A phenylalanine on one helix of a BON domain-containing protein from Neorhodopirellula lusitana stands out at the site we are studying, with methionine and leucine beside it and polar residues around them. Our binder is an 85-residue miniprotein.

Target sequence: MRQSNPRLSNGWDPIQTRVQEVLDAASYTELQQISCERRRGIVFLSGDVSSEFMKQLAQESIRDVEGVSHLVNAIQVVDHV

Starting binder: MSRIEKIFIKASEEMIKNPERAAKYARQVVSHSPHFLKRGKISLSTIKRVRRNIKKAIKIAKKKGKKKLYKELKKALKKLEKLLN

The two are predicted to dock like this:
């Protein structure tokens, strides 16, 4: 554990890292284009996906990661029919 | 039923309601099914329900003469059925 205070300038966060690993593990998916940032206990998801299915799947696939409690889903659906 | 299972089922229902997006939804749902099944996040019961909805979407595509959509949905159905014994 590096510090008990905020880790705002630390480039490594174990919860953020685990969230990104979960997103990357889906080998065929737009989830690999999703990035996360964790600040003050809130996980922010960002990026573009092609459907509401993919947006919701990204959110729910990381919800159970240990240490994730507050989540903001800022993923944008860019749906080209 | 888990939140992830509801997401899969809802997406499969959209294949019926939205023919213009049905091929995309089928491709996305089916391609992600093995990963979430192996992790216990969705069940075989959910896969069977997705199969039923793909079959309904196929019937609609055939009735409307949507030949490309029909072929794509049949391909997705074949991949999904490999997950069922």
């Amino acid at each position: 554990m590096r510090q008990s205070n905020p880790r705002l300038s630390n480039g490594w966060d174990p919860i953020q890292t685990r969230v990104q690993e979960v997103l990357d593990a889906a080998s065929y998916t737009e989830l690999q284009q999703i990035s996360c940032e964790r600040r003050r206990g809130i996980v922010f998801l960002s990026g573009d996906v092609s459907s509401e299915f993919m947006k919701q799947l990204a959110q729910e696939s990381i919800r159970d990661v240990e240490g994730v409690s507050h989540l903001v889903n800022a993923i944008q659906v860019v749906d080209h029919v | 039923m888990s939140r992830i299972e509801k997401i899969f089922i809802k997406a499969s229902e959209e294949m019926i309601k939205n023919p213009e997006r049905a091929a995309k939804y089928a491709r996305q749902v089916v391609s992600h099914s093995p990963h979430f099944l192996k992790r216990g996040k969705i069940s075989l019961s959910t896969i069977k329900r997705v199969r039923r909805n793909i079959k309904k979407a196929i019937k609609i595509a055939k009735k409307k003469g949507k030949k490309k959509l029909y072929k794509e949905l049949k391909k997705a159905l074949k991949k999904l059925e490999k997950l069922l014994n």

The binder's first two helices gather around that phenylalanine, the target's Phe53. Every structure here is predicted, and every binding outcome is computed from those structures, not measured. Each round is compared with the baseline, the best design up to that point.

## Round 1: Gln28 and Phe36

Changing the binder's Gln28 to Asn and Phe36 to Met, both in helix 2, is predicted to be detrimental to binding. Gln28 hydrogen-bonds to the target's Ser50 and Ser51, whereas the shorter Asn keeps only the Ser51 bond, while still resting against Phe53 and Met54. Met36 meets the target's Leu57 as Phe did. The missing bond is a plausible cause, though the substitutions are not tested separately.

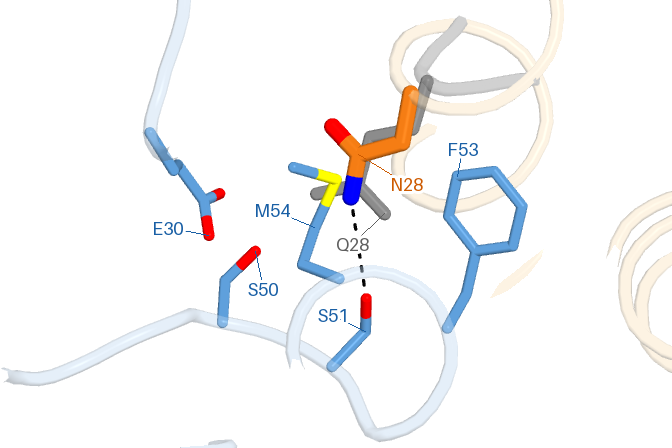
Gln28 to Asn, with the old side chain gray, the new one orange, and target residues including Ser50, Ser51 and Phe53 blue. Here and below, any dashes link polar atoms that lie close in one sampled model; the text follows the consensus of the predictions, so the two can differ.

## Round 2: Val29

In the model, Val29 to Pro in helix 2 sharply lowers affinity. Proline still touches the target's Phe53, but binder Tyr25 loses Ser51 and Phe53, and binder Glu20 loses Val81. New contacts from binder Gln28 and His32 do not compensate. Proline lacks a backbone NH, so it probably distorts the helix.

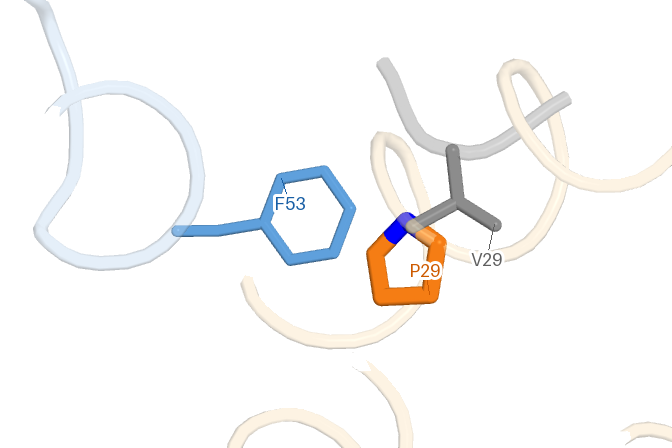
Val29 to Pro beside the target's Phe53.

## Round 3: His35

His35 to Gln in helix 2 renders the binder neither more nor less potent, by prediction. His only grazes the target's Ala25, and Gln only grazes its Ser27 and Tyr28, so little seems to be at stake. Binder Tyr25 also loses touch with Phe53, at no evident cost. We keep the baseline.

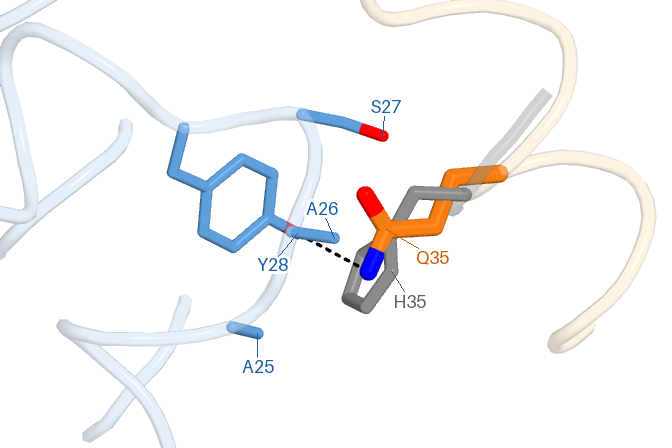
His35 to Gln near target residues Ala25 to Tyr28.

## Round 4: Phe8 and Arg21

Together, Phe8 to Tyr in helix 1 and Arg21 to Tyr in helix 2 are strongly detrimental to computed binding. Phe8 lies against the target's Phe53 and Leu57, but Tyr retains only Phe53. Tyr21 trades a salt bridge with the target's Asp79 for a hydrogen bond and gives up Val81. Either loss could matter.

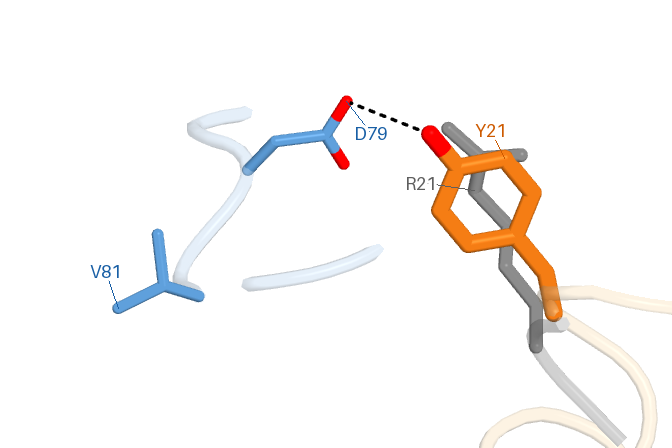
Arg21 to Tyr with the target's Asp79 and Val81.

## Round 5: Ala11

Ala11 to Ile in helix 1 cuts predicted affinity steeply. Alanine sits against the target's Phe53; isoleucine reaches Glu52 as well, and the binder shifts. New contacts form along helix 1, but binder Ile4, Glu20 and Arg21 lose their packing against Glu60, Val81 and Asp79, respectively. The larger side chain apparently acts as a wedge.

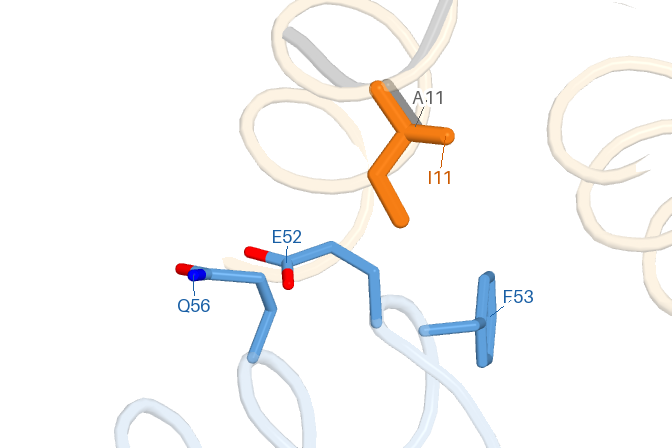
Ala11 to Ile near the target's Glu52, Phe53 and Gln56, with the old binder superimposed on the new pose.

## Round 6: Arg21 and Phe36

Arg21 to Phe with Phe36 to Pro leaves a binder expected to be less potent. Phe21 still lies against the target's Asp79 and Val81 but cannot form a salt bridge. Pro36 abandons Leu57 and just brushes the target's Tyr28. Lost charge pairing and lost hydrophobic cover may both contribute.

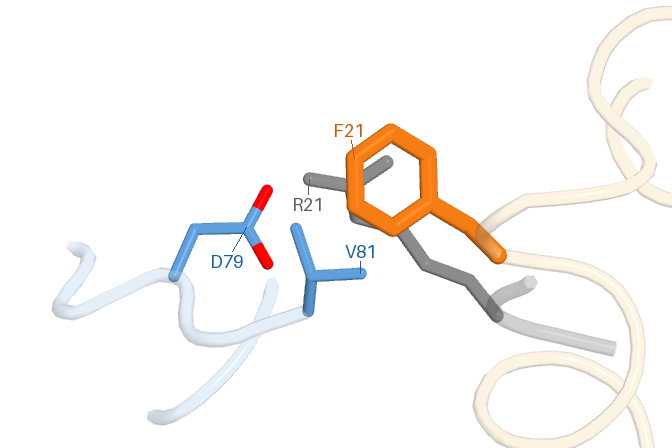
Arg21 to Phe with the target's Asp79 and Val81.

## Round 7: Phe8

For modelled binding, Phe8 to Met is highly detrimental. Like Tyr in round 4, Met keeps the target's Phe53 and loses Leu57. This time the substitution stands alone, which suggests that a flat, wholly nonpolar ring spanning both residues matters more than hydrophobicity by itself.

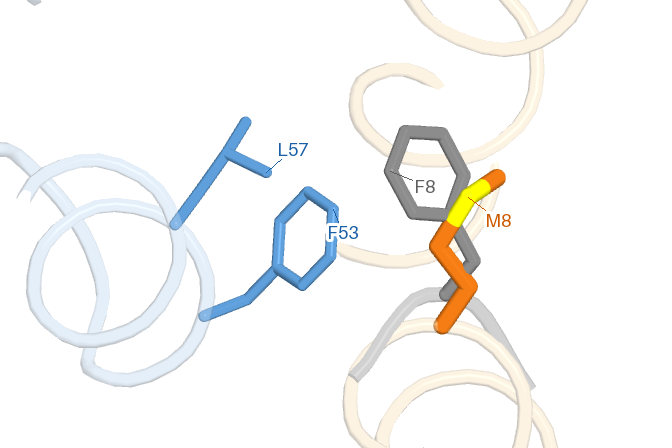
Phe8 to Met with the target's Phe53 and Leu57.

## Round 8: Ala11 and Lys24

Combining Ala11 to Trp with Lys24 to His, in helix 2, greatly lowers predicted affinity. The model cannot place this binder reliably, so we can reason only from the old contacts. Trp probably overfills the space beside the target's Phe53. His, shorter and mostly uncharged, is unlikely to reproduce lysine's salt bridge to Asp79 and hydrogen bond to the Ser50 backbone.

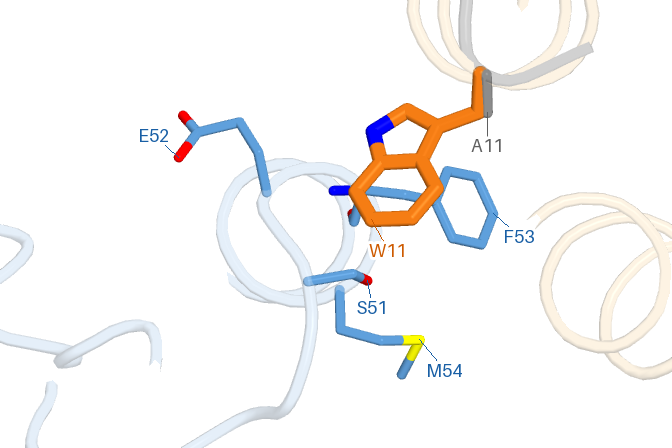
Ala11 to Trp, overlaid on the baseline pose, near target residues Ser51 to Met54.

## Round 9: Arg3 and Gln28

Arg3 to Glu in helix 1, along with Gln28 to Phe, renders the binder far less potent in the prediction. No trustworthy pose emerges. Glu3 would put a negative charge where arginine pairs with the target's Glu60, and Phe28 could not make glutamine's hydrogen bonds to Ser50 and Ser51. We cannot divide the effect between them.

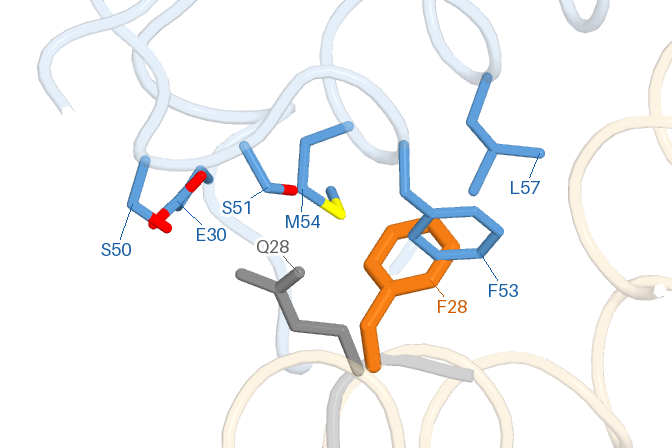
Gln28 to Phe, overlaid on the baseline pose, among target residues including Ser50, Ser51, Phe53 and Met54.

## Round 10: Arg3 and Glu20

Arg3 to Met plus Glu20 to Lys, in helix 2, is computed to be about neutral. Met3 stays against the target's Glu60, shedding both the salt bridge and an unfavorable closeness to Arg63, changes that may offset each other. Lys20 makes only slight contact with Val81, which Glu rested against. Neither substitution is carried forward.

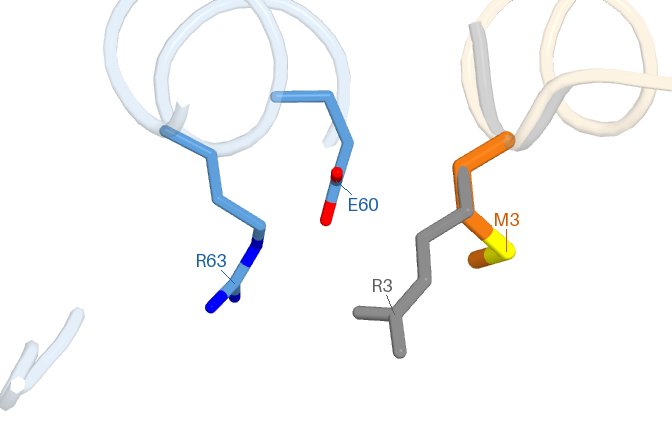
Arg3 to Met with the target's Glu60 and Arg63.

## Round 11: Val29

Val29 to Lys brings a large drop in expected affinity. The pose becomes too uncertain to read contacts from. Valine offers the target's Phe53 a compact nonpolar surface, and a long, charged side chain is probably hard to bury there.

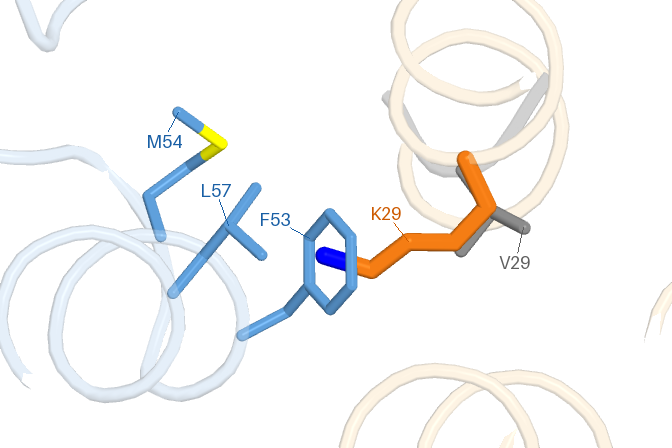
Val29 to Lys, overlaid on the baseline pose, near the target's Phe53, Met54 and Leu57.

## Round 12: Val29

With Val29 to Gly, the modelled binder is much less potent. Glycine hardly reaches the target's Phe53. Binder Gln28 and His32 find new partners, but His32 leaves Met54, and packing against Asp79 and Val81 is lost. Glycine likely leaves a gap and loosens the helix.

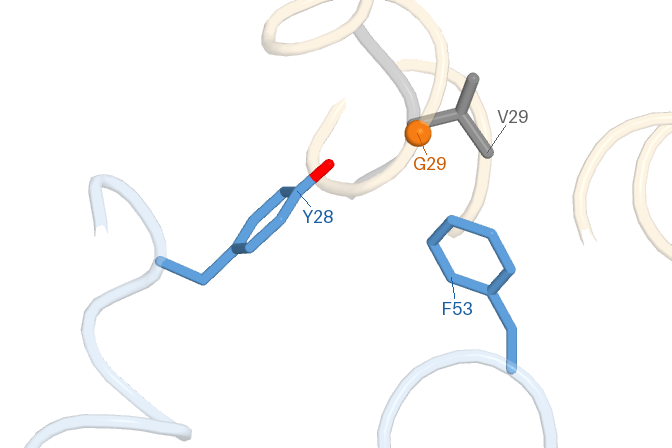
Val29 to Gly near the target's Tyr28 and Phe53.

## Round 13: Ile7 and Phe36

Pairing Ile7 to Thr in helix 1 with Phe36 to Tyr is predicted to benefit binding. Thr7 keeps the target's Phe53 and Gln56 and exchanges Glu60 for Leu57. Tyr36 preserves the ring's contact with Leu57, while its hydroxyl adds a hydrogen bond to Ser61. That bond is an appealing explanation, but neither substitution is isolated. Both enter the new baseline.

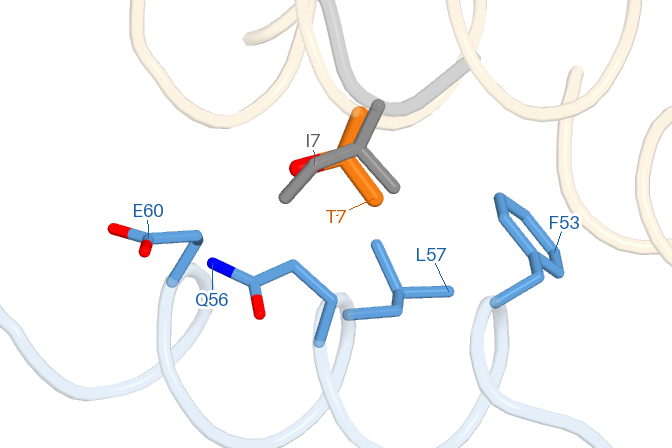
Ile7 to Thr with the target's Phe53, Gln56, Leu57 and Glu60.

## Round 14: His32

His32 to Leu in helix 2 raises computed affinity. His contacts the target's Met54 and Leu57; Leu extends this to the target's Tyr28 and Phe53. Binder His35 also gains a hydrogen bond to the Ala25 backbone. A branched nonpolar side chain seems to fit this hydrophobic hollow better than a polar ring. Leu32 joins the baseline.

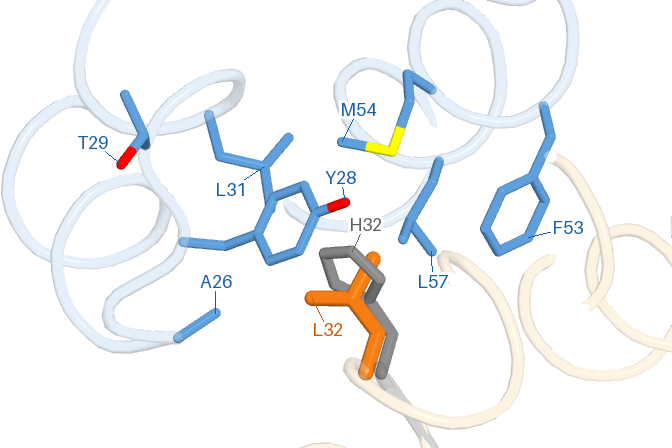
His32 to Leu among target residues including Tyr28, Phe53, Met54 and Leu57.

## Round 15: Ala11 and Tyr36

Ala11 to Val with Tyr36 to Thr makes for a far weaker predicted binder. No dependable pose is found. Val may crowd the target's Phe53, as Ile seemed to, while Thr is probably too short to replace tyrosine against Leu57 and Ser61. Either could be responsible.

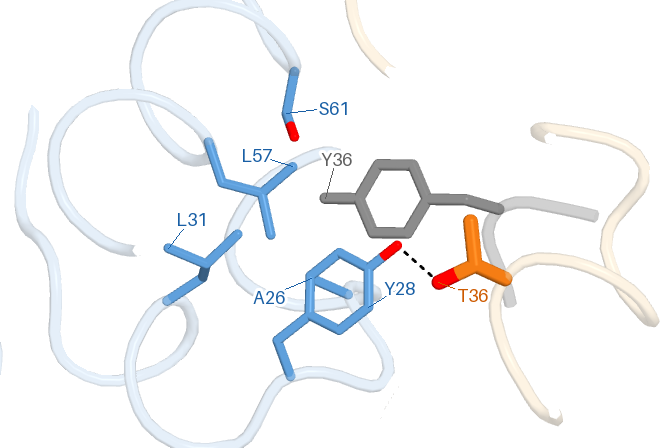
Tyr36 to Thr, with target residues including Leu57 and Ser61.

## Round 16: Leu32

Leu32 to Tyr is severely detrimental in the model. Tyr keeps the target's Tyr28, Met54 and Leu57 and picks up Leu31, but loses Phe53. Binder His35 also loses its hydrogen bond and packing with Ala25. The bulky polar ring seems to fit poorly enough to disturb its neighbor.

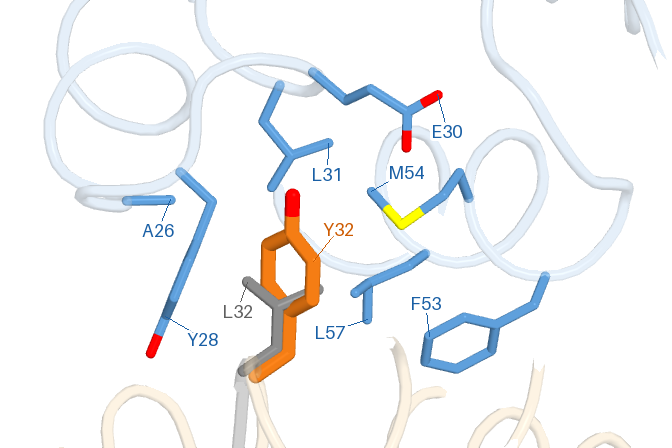
Leu32 to Tyr among target residues including Tyr28, Leu31, Phe53, Met54 and Leu57.

## The resulting design

The best design comes from round 14 and carries Ile7 to Thr, His32 to Leu and Phe36 to Tyr. It is predicted to bind far better than the start, with a confidently modelled interface.

Final binder: MSRIEKTFIKASEEMIKNPERAAKYARQVVSLSPHYLKRGKISLSTIKRVRRNIKKAIKIAKKKGKKKLYKELKKALKKLEKLLN

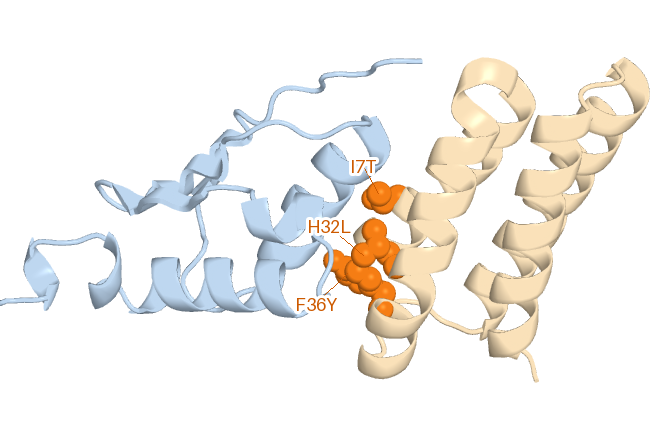
The whole final complex, with the target pale blue, the binder pale orange, and side chains that differ from the start as orange spheres.

## What this target wants

The predictions favor a close nonpolar fit around the target's Phe53, Met54 and Leu57. On the binder, that means Phe at position 8, a small Ala at 11, a compact Val at 29 and Leu at 32. Thr7 and Tyr36 are favored as a pair, with the tyrosine covering Leu57 and bonding to Ser61.

Around this core, the favored designs keep binder Gln28 bonded to the target's Ser50 and Ser51, and Arg21 and Lys24 paired with its Asp79, although these positions were only changed alongside others. Binder positions 3, 20 and 35 appear more tolerant of the substitutions that proved neutral, but an acid at 3 would face the target's Glu60.

The models argue against extra bulk at binder position 11, Met in place of Phe8, a large polar ring at 32, and proline, glycine or lysine at 29.